Editing a nanobody against a Pseudomonadota lipoprotein

The target was a lipoprotein from Pseudomonadota, possibly a single domain of it. The site lay mostly on beta strands and nearby loops, where a hydrophobic patch was bordered by polar and charged residues.

Target sequence: MNRRQYLKRVSQGVAAPLLLRTSGLAALSAGAGLLSGCAGPQLSDYAAQTPVLDLRTYFNGIVDAWGVFTDRSGRVVKRFKVVMDCQWQGDEGVLDEAFTYSDGTQQRRIWKLKALPNGRYEGRADDVVGMAAGGVSGNTFRWQYTLALPVDGTVWEVQFDDWMYLMDEQVMMNKAVMRKWGVTLGEVTLSFKRRVPNASGRVS

Starting nanobody (VHH): EVQLVESGGGLVQAGGSLGLSCSASGLTFSYYDMGWYRQAPGKQREFVARIYTDGSTEYADTVKGRFTISRDNAKNTVYLQMNSLKPEDTAVYYCSSVGMFRPTYWGQGTLVTVSS

Folding the sequences together gives this model.
Amino acid sequence: MNRRQYLKRVSQGVAAPLLLRTSGLAALSAGAGLLSGCAGPQLSDYAAQTPVLDLRTYFNGIVDAWGVFTDRSGRVVKRFKVVMDCQWQGDEGVLDEAFTYSDGTQQRRIWKLKALPNGRYEGRADDVVGMAAGGVSGNTFRWQYTLALPVDGTVWEVQFDDWMYLMDEQVMMNKAVMRKWGVTLGEVTLSFKRRVPNASGRVS
Amino acid sequence: EVQLVESGGGLVQAGGSLGLSCSASGLTFSYYDMGWYRQAPGKQREFVARIYTDGSTEYADTVKGRFTISRDNAKNTVYLQMNSLKPEDTAVYYCSSVGMFRPTYWGQGTLVTVSS
């Protein structure tokens, strides 16, 4: 099944309601412990994790990334390398992302970020509806936004939930989930590597 | 169905000029980065020029100063103006469209022949 067939079939089947049982449906009798056991991760879960992530320190200078996009069935449908040129002036940042796909075509995306109090961030990009927002806790950064995704001659607004985990001074792991109407459309799996000057002062 | 259709190819003398166009249908054109690539016989397809959704451009070193890419979002069309043509520019020229998390689309190509 190609990407277009996958997205078309998912969109046609998404009419099934998202059953949120935490807000008052008859199945709400699940105990508090069960509801706690079913809750997804929160950013504060990682507050004690190290290394402590400072987003402005990590995304500063050149950062490389390697990623795949998988469809709902788990098939890799896009492979890419990103070179990011990241610059900050005070609390305002520009992350200039240059994507290279396995077929040699390229794409560019520019994030304009603003650092806020208490480790929070907000940002904009041309393919983002409104404002992206997120924050850091411990080694973790969570970033959420609505993506304007072109599909079959129209544009879908899809939800992107992006989790990043700093592993050491250079490597950060990233998993993002793309959803529409509560249905997972696909996932990004990506690793960042921050270039650091070598002993000669050159970036590597 | 997404279609990219190139036109404007042909035979031209060295030093001459030629304008290519690529008409796109079946996609939301303003959301796609557009590009031109070329393939000479027996060679791999190579990058020529790219224009991003914000209008910014990039060129291969071999064409800088001679070629100009532009786009008209109202007409769903991308253009390649080729000046000071050389025999080395002889190739089939392909239009491409790239969208975030979307398939890359390619045209069927238009032949440009530059005679010495």

All structures and binding effects here were computed, and none was measured. Numbering is sequential along each chain rather than by an antibody scheme. Each step was made on, and compared with, the best design so far, called the reference.

Step 1. The predicted binding outcome for M100->L with F101->M, both in CDR3, was a loss. Binder M100 had packed against target F99, Q107 and R109, and binder F101 against target F69, L147, F160 and V188. The variant had no reliable pose. Both replacements were still hydrophobic, so shape probably mattered, though neither edit could be blamed alone. The starting design remained the reference.

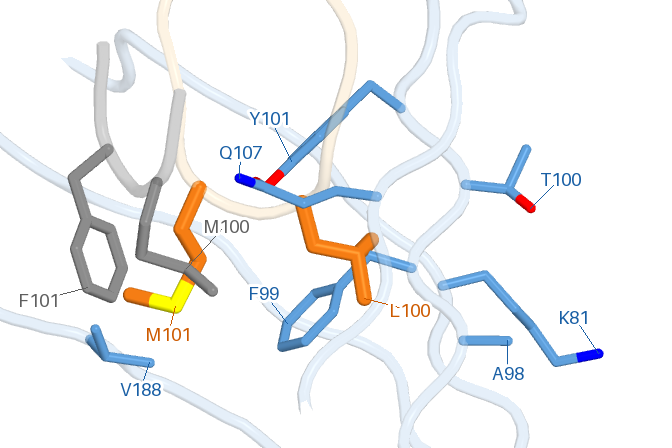
M100->L and F101->M are laid onto the earlier pose near target F99, Y101, Q107 and V188, with old side chains gray, new ones orange and target residues blue. Throughout, dashed lines are the polar contacts of just the one model drawn; the discussion ignores those that don't recur across predictions.

Step 2. With D54->N in CDR2, predicted affinity climbed. Binder D54 had sat close to the like charge of target D126, which the neutral asparagine only grazed, so relief of repulsion was the likely cause. Elsewhere, binder V2 and Y32 gained contacts with target D152, and binder G26 with target G153, while binder R102 lost a hydrogen bond to the target P150 backbone. This became the reference.

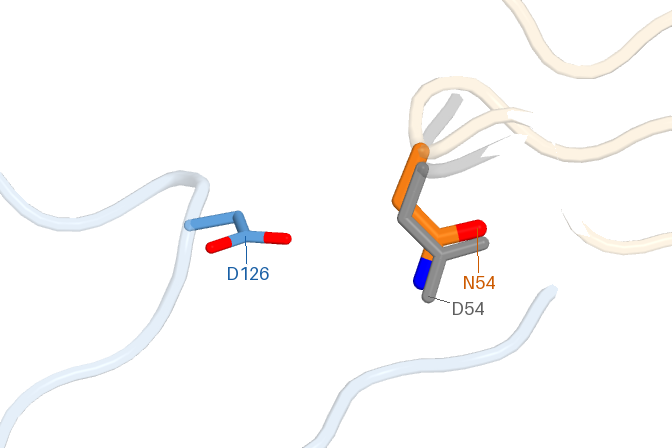
D54->N is shown beside target D126.

Step 3. The variant with R50->Q and S56->L, both in CDR2, was predicted to bind better. Binder R50 had hydrogen-bonded to target Q106; glutamine bonded to that residue's backbone and kept the packing. Binder S56 had brushed target R108, and leucine brushed target I110 too. Binder R102 regained its bond to target P150, although binder T28 and F101 gave up some contact. A neutral amide and a larger nonpolar group may have suited a strand bearing both arginine and isoleucine, but their shares were not separated. Both were carried forward.

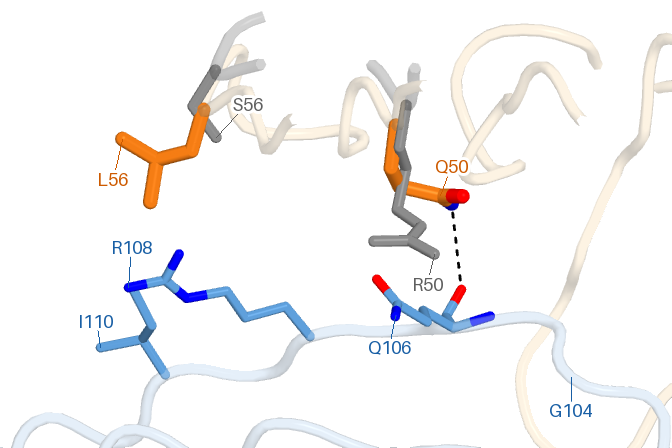
R50->Q and S56->L are shown with target G104, Q106, R108 and I110.

Step 4. Against the reference, the computed outcome for T28->A in CDR1 was a wash. Threonine had packed on target G153, T154 and V155 and hydrogen-bonded to the backbone of target D152. Alanine kept only the main-chain bond to D152, which suggested that the backbone did the useful work here. The reference was unchanged.

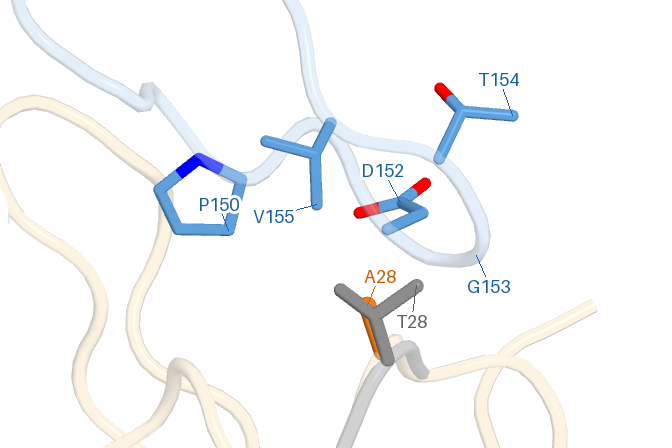
T28->A is shown with target D152, G153, T154 and V155.

Step 5. With G99->L in CDR3, predicted affinity fell steeply. Binder G99 had lain just within reach of target Q107 and P150, and the variant could not be placed with confidence. Such light contact may have reflected a narrow gap with no room for a side chain. Glycine stayed.

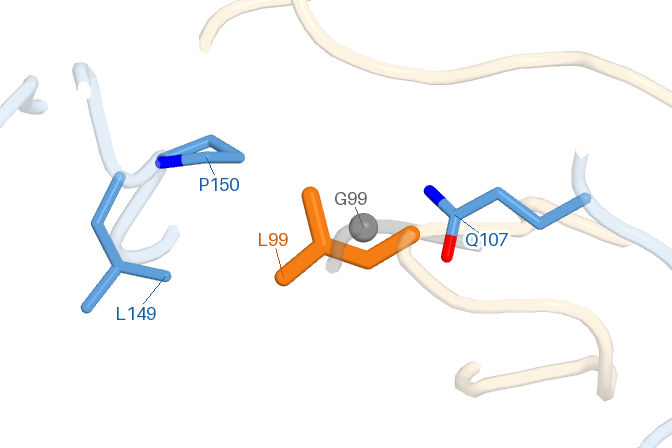
G99->L is laid onto the earlier pose near target Q107, L149 and P150.

Step 6. The N54->D variant was predicted to bind worse. Asparagine had lightly touched target I110 and D126, whereas aspartate put a negative charge back beside D126. Binder T28 also traded packing on target G153 and T154 for hydrogen bonds to their backbones. This reversal of step 2 supported the repulsion reading, and the edit was dropped.

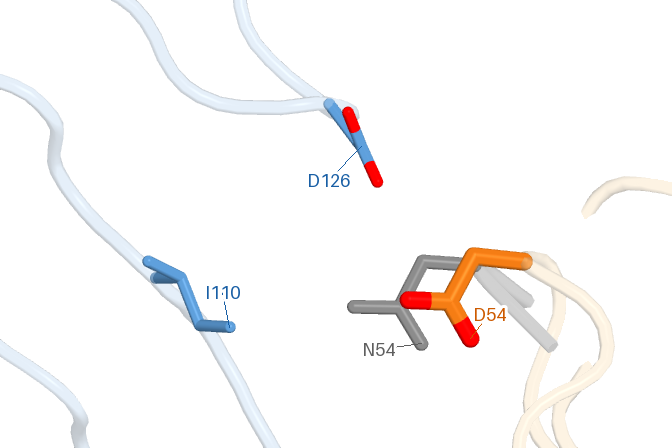
N54->D is shown with target I110 and D126.

Step 7. The predicted outcome for Y52->E in CDR2 with Y105->R in CDR3 was a large loss. Binder Y52 had rested on target Q107 and R108, and binder Y105 had hydrogen-bonded to target D152. On paper the new charges complemented R108 and D152, yet no dependable pose emerged. Charge pairing apparently could not replace one or both tyrosines, and neither edit was kept.

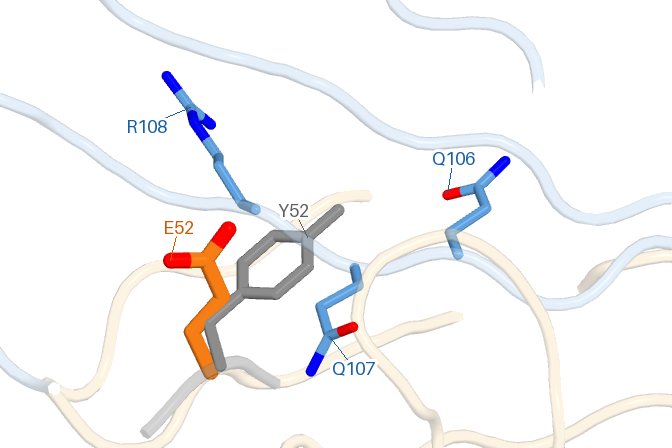
Y52->E is laid onto the earlier pose near target Q106, Q107 and R108.

Step 8. With Y52->K and F101->L, modelled affinity dropped sharply, and the pose became uncertain. Lysine would have put a positive charge near target R108, where the tyrosine had packed. Leucine offered less surface than phenylalanine to target F69, L147, F160 and V188. Either could have accounted for the drop, and the reference stood.

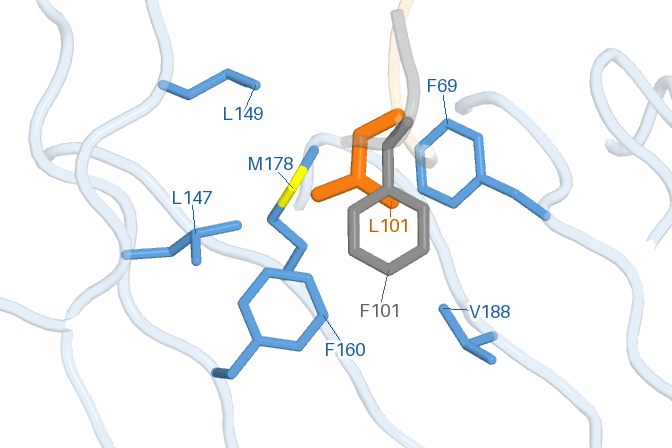
F101->L is shown among target F69, L147, L149, F160, M178 and V188.

Step 9. The G99->A variant was predicted to bind far worse. Only a methyl group had been added near target Q107 and P150, yet no trustworthy pose remained. Either the space was very tight or the loop needed a backbone conformation that glycine adopts most easily. The edit was discarded.

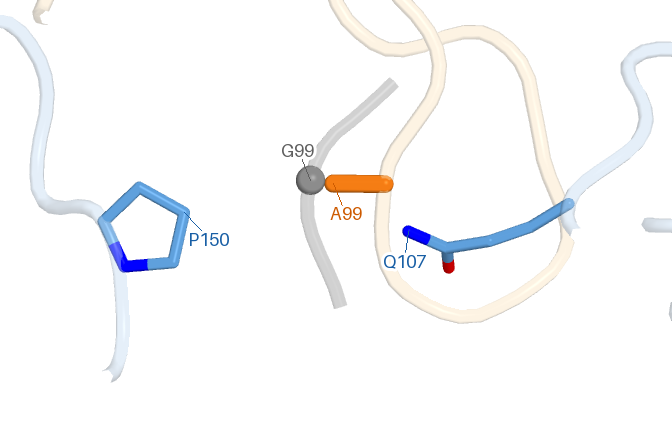
G99->A is laid onto the earlier pose beside target Q107 and P150.

Step 10. Relative to the reference, the computed outcome for F101->H was a heavy loss. Histidine kept an aromatic ring but brought polar nitrogens to a position that had faced target F69, L147, F160 and V188. The variant found no convincing placement. This edit isolated binder position 101 and suggested that the patch needed a nonpolar partner. Phenylalanine stayed.

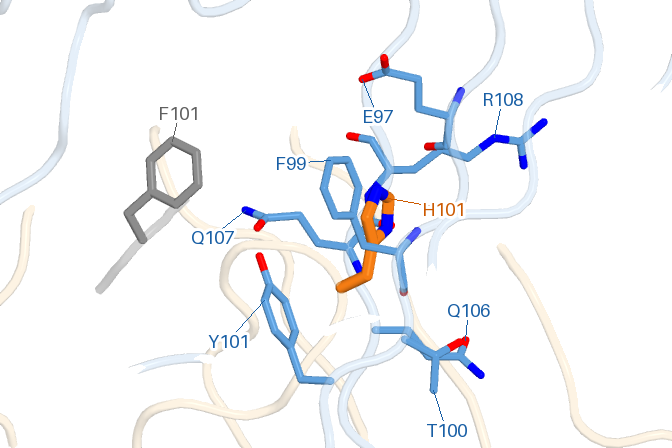
F101->H is laid onto the earlier pose, with target F99, Y101, Q106 and Q107 among the residues drawn.

Step 11. With G99->Y, predicted affinity plunged. Glycine's light contacts with target Q107 and P150 gave way to an unreliable pose. The large ring presumably met the same limit of space or backbone geometry as alanine and leucine, and it was not retained.

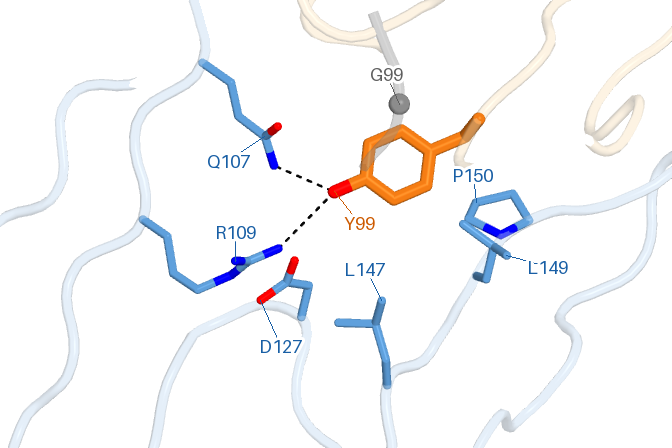
G99->Y is shown with target Q107, R109, L147, L149 and P150.

Step 12. The variant with G99->K and R102->E, both in CDR3, was expected to bind far worse. Binder R102 had packed along target L149, P150 and V151, bonded to the P150 backbone, and made a backbone hydrogen bond with target K78. New contacts could not be assigned with confidence. Since replacing binder G99 alone had already been so costly, the effect of the charge reversal stayed unknown. Both edits were dropped.

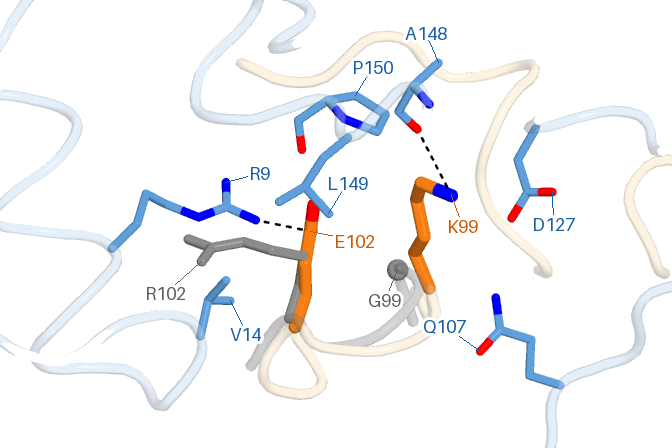
G99->K and R102->E are shown with target Q107, D127, A148, L149 and P150.

Step 13. The predicted binding outcome for N54->G was a gain. Asparagine had grazed target I110 and D126, and glycine grazed only D126, so the local contacts explained little. Nearby, however, binder Y52 gained a hydrogen bond to the target R108 backbone, while binder T28 shifted its contacts along target D152 to T154. Glycine may have let CDR2 settle more favorably while keeping negative charge away from D126. This became the reference.

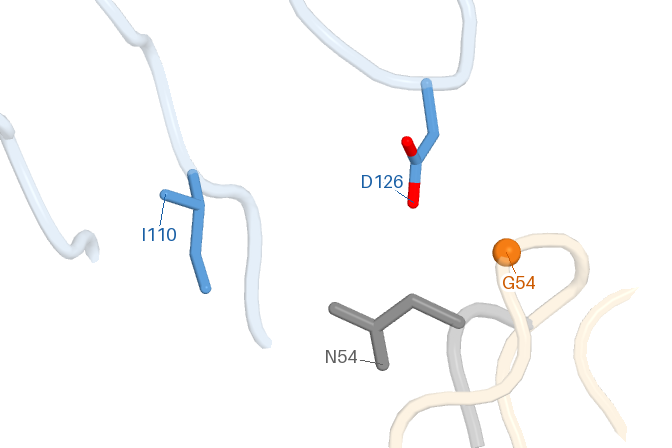
N54->G is shown with target I110 and D126.

Step 14. When G99->A was made on this new reference, computed affinity fell steeply. Binder G99 had by now formed a backbone hydrogen bond with target K78, and the alanine variant had no credible pose. The change in CDR2 had evidently not relaxed the constraint on CDR3, so glycine remained.

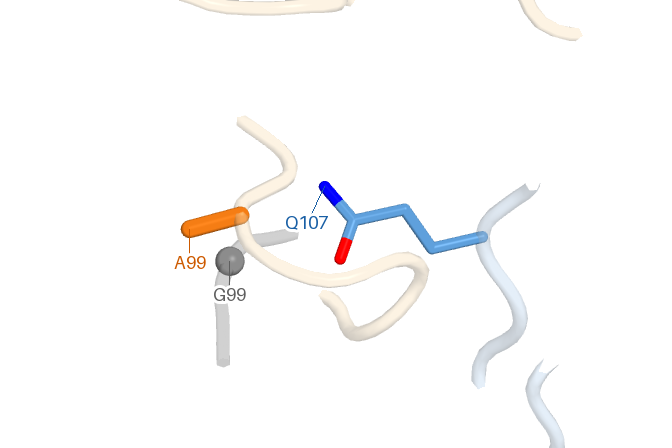
G99->A is laid onto the earlier pose beside target Q107.

Step 15. The variant with T28->A and D33->P, both in CDR1, was predicted to bind better. Binder A28 kept the main-chain bond to target D152 and packed on target G153, losing threonine's other contacts. Binder D33 had hydrogen-bonded to target Q107, which proline only skimmed. Binder Y32, E58 and V98 gained packing on target D152, R108 and Q107 respectively, while binder V98 and M100 lost backbone hydrogen bonds. Proline may have stiffened the loop or removed a charge that was costly to bury. Step 4 pointed toward proline as the source of the gain, though it had tested alanine on an earlier reference. Both edits were carried forward.

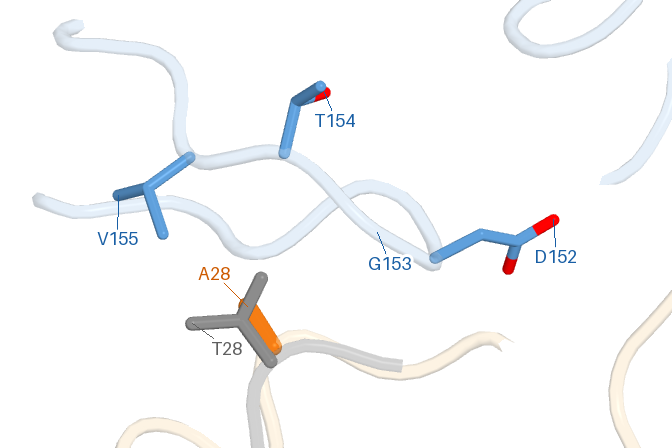
T28->A is shown with target D152, G153, T154 and V155.

Step 16. Against the reference, the modelled outcome for Y52->F was a large loss. Phenylalanine still packed on target Q107 and R108 but, lacking the hydroxyl, made no hydrogen bond to the R108 backbone. That bond was the likeliest explanation, although binder A28, E58 and M100 also lost packing while binder L27, Y32 and P33 gained contacts. Tyrosine was kept.

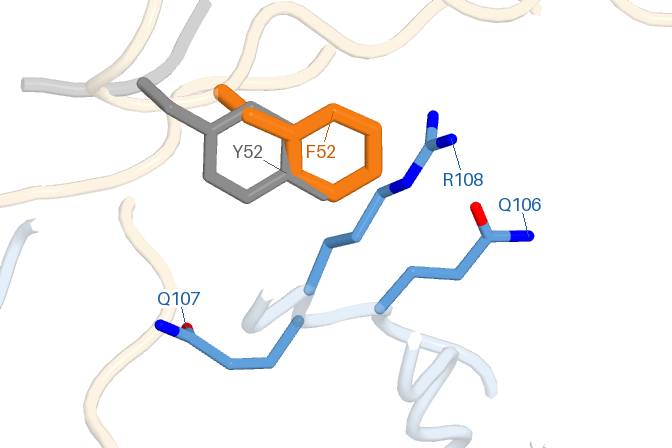
Y52->F is shown with target Q106, Q107 and R108.

Step 17. With E58->F in CDR2, predicted affinity dropped sharply. Binder E58 had lain against target R108, and the variant could not be placed reliably. Glutamate plausibly offered the arginine a complementary charge that a bulky, neutral ring could not. The edit was dropped.

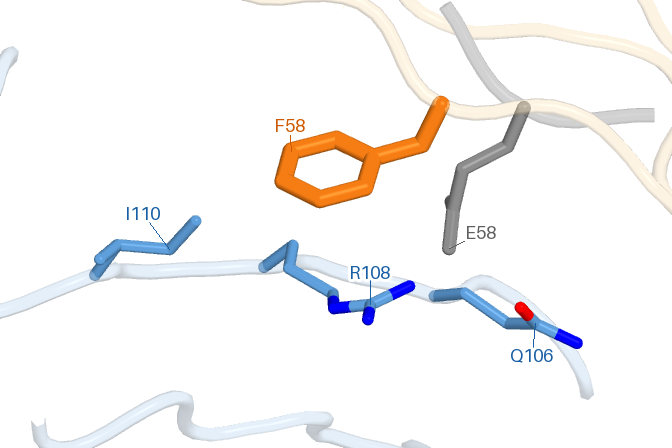
E58->F is shown with target Q106, R108 and I110.

The best design was the one from step 15, carrying T28->A, D33->P, R50->Q, D54->G and S56->L relative to the start. It was predicted to bind far better than the starting nanobody, with a confidently modelled interface.

Final sequence: EVQLVESGGGLVQAGGSLGLSCSASGLAFSYYPMGWYRQAPGKQREFVAQIYTGGLTEYADTVKGRFTISRDNAKNTVYLQMNSLKPEDTAVYYCSSVGMFRPTYWGQGTLVTVSS

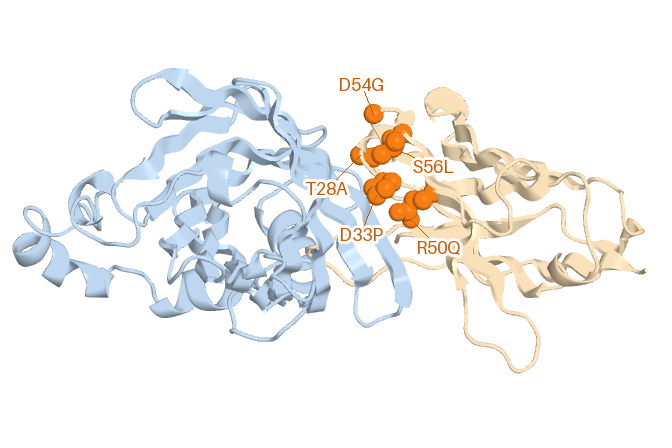
The whole final complex is shown with the target pale blue, the binder pale orange and the side chains that differ from the start as orange spheres.

The predictions favored a binder whose CDR3 covered the target's hydrophobic residues, with binder F101 against target F69, L147, L149, F160 and M178, and binder M100 against target F80 and F99. Beside them, binder position 99 needed glycine. Along target Q106 to R108, they favored tyrosine with its hydroxyl at binder position 52, glutamate at 58, and glutamine at 50 together with leucine at 56. Binder position 54 did best as glycine, followed by asparagine. In CDR1, position 28 held target D152 through its backbone as either threonine or alanine, and proline at 33 was favored alongside the alanine. The predictions argued against any side chain at binder position 99, a polar ring at 101, an acid at 54 next to target D126, and phenylalanine at 52 or 58.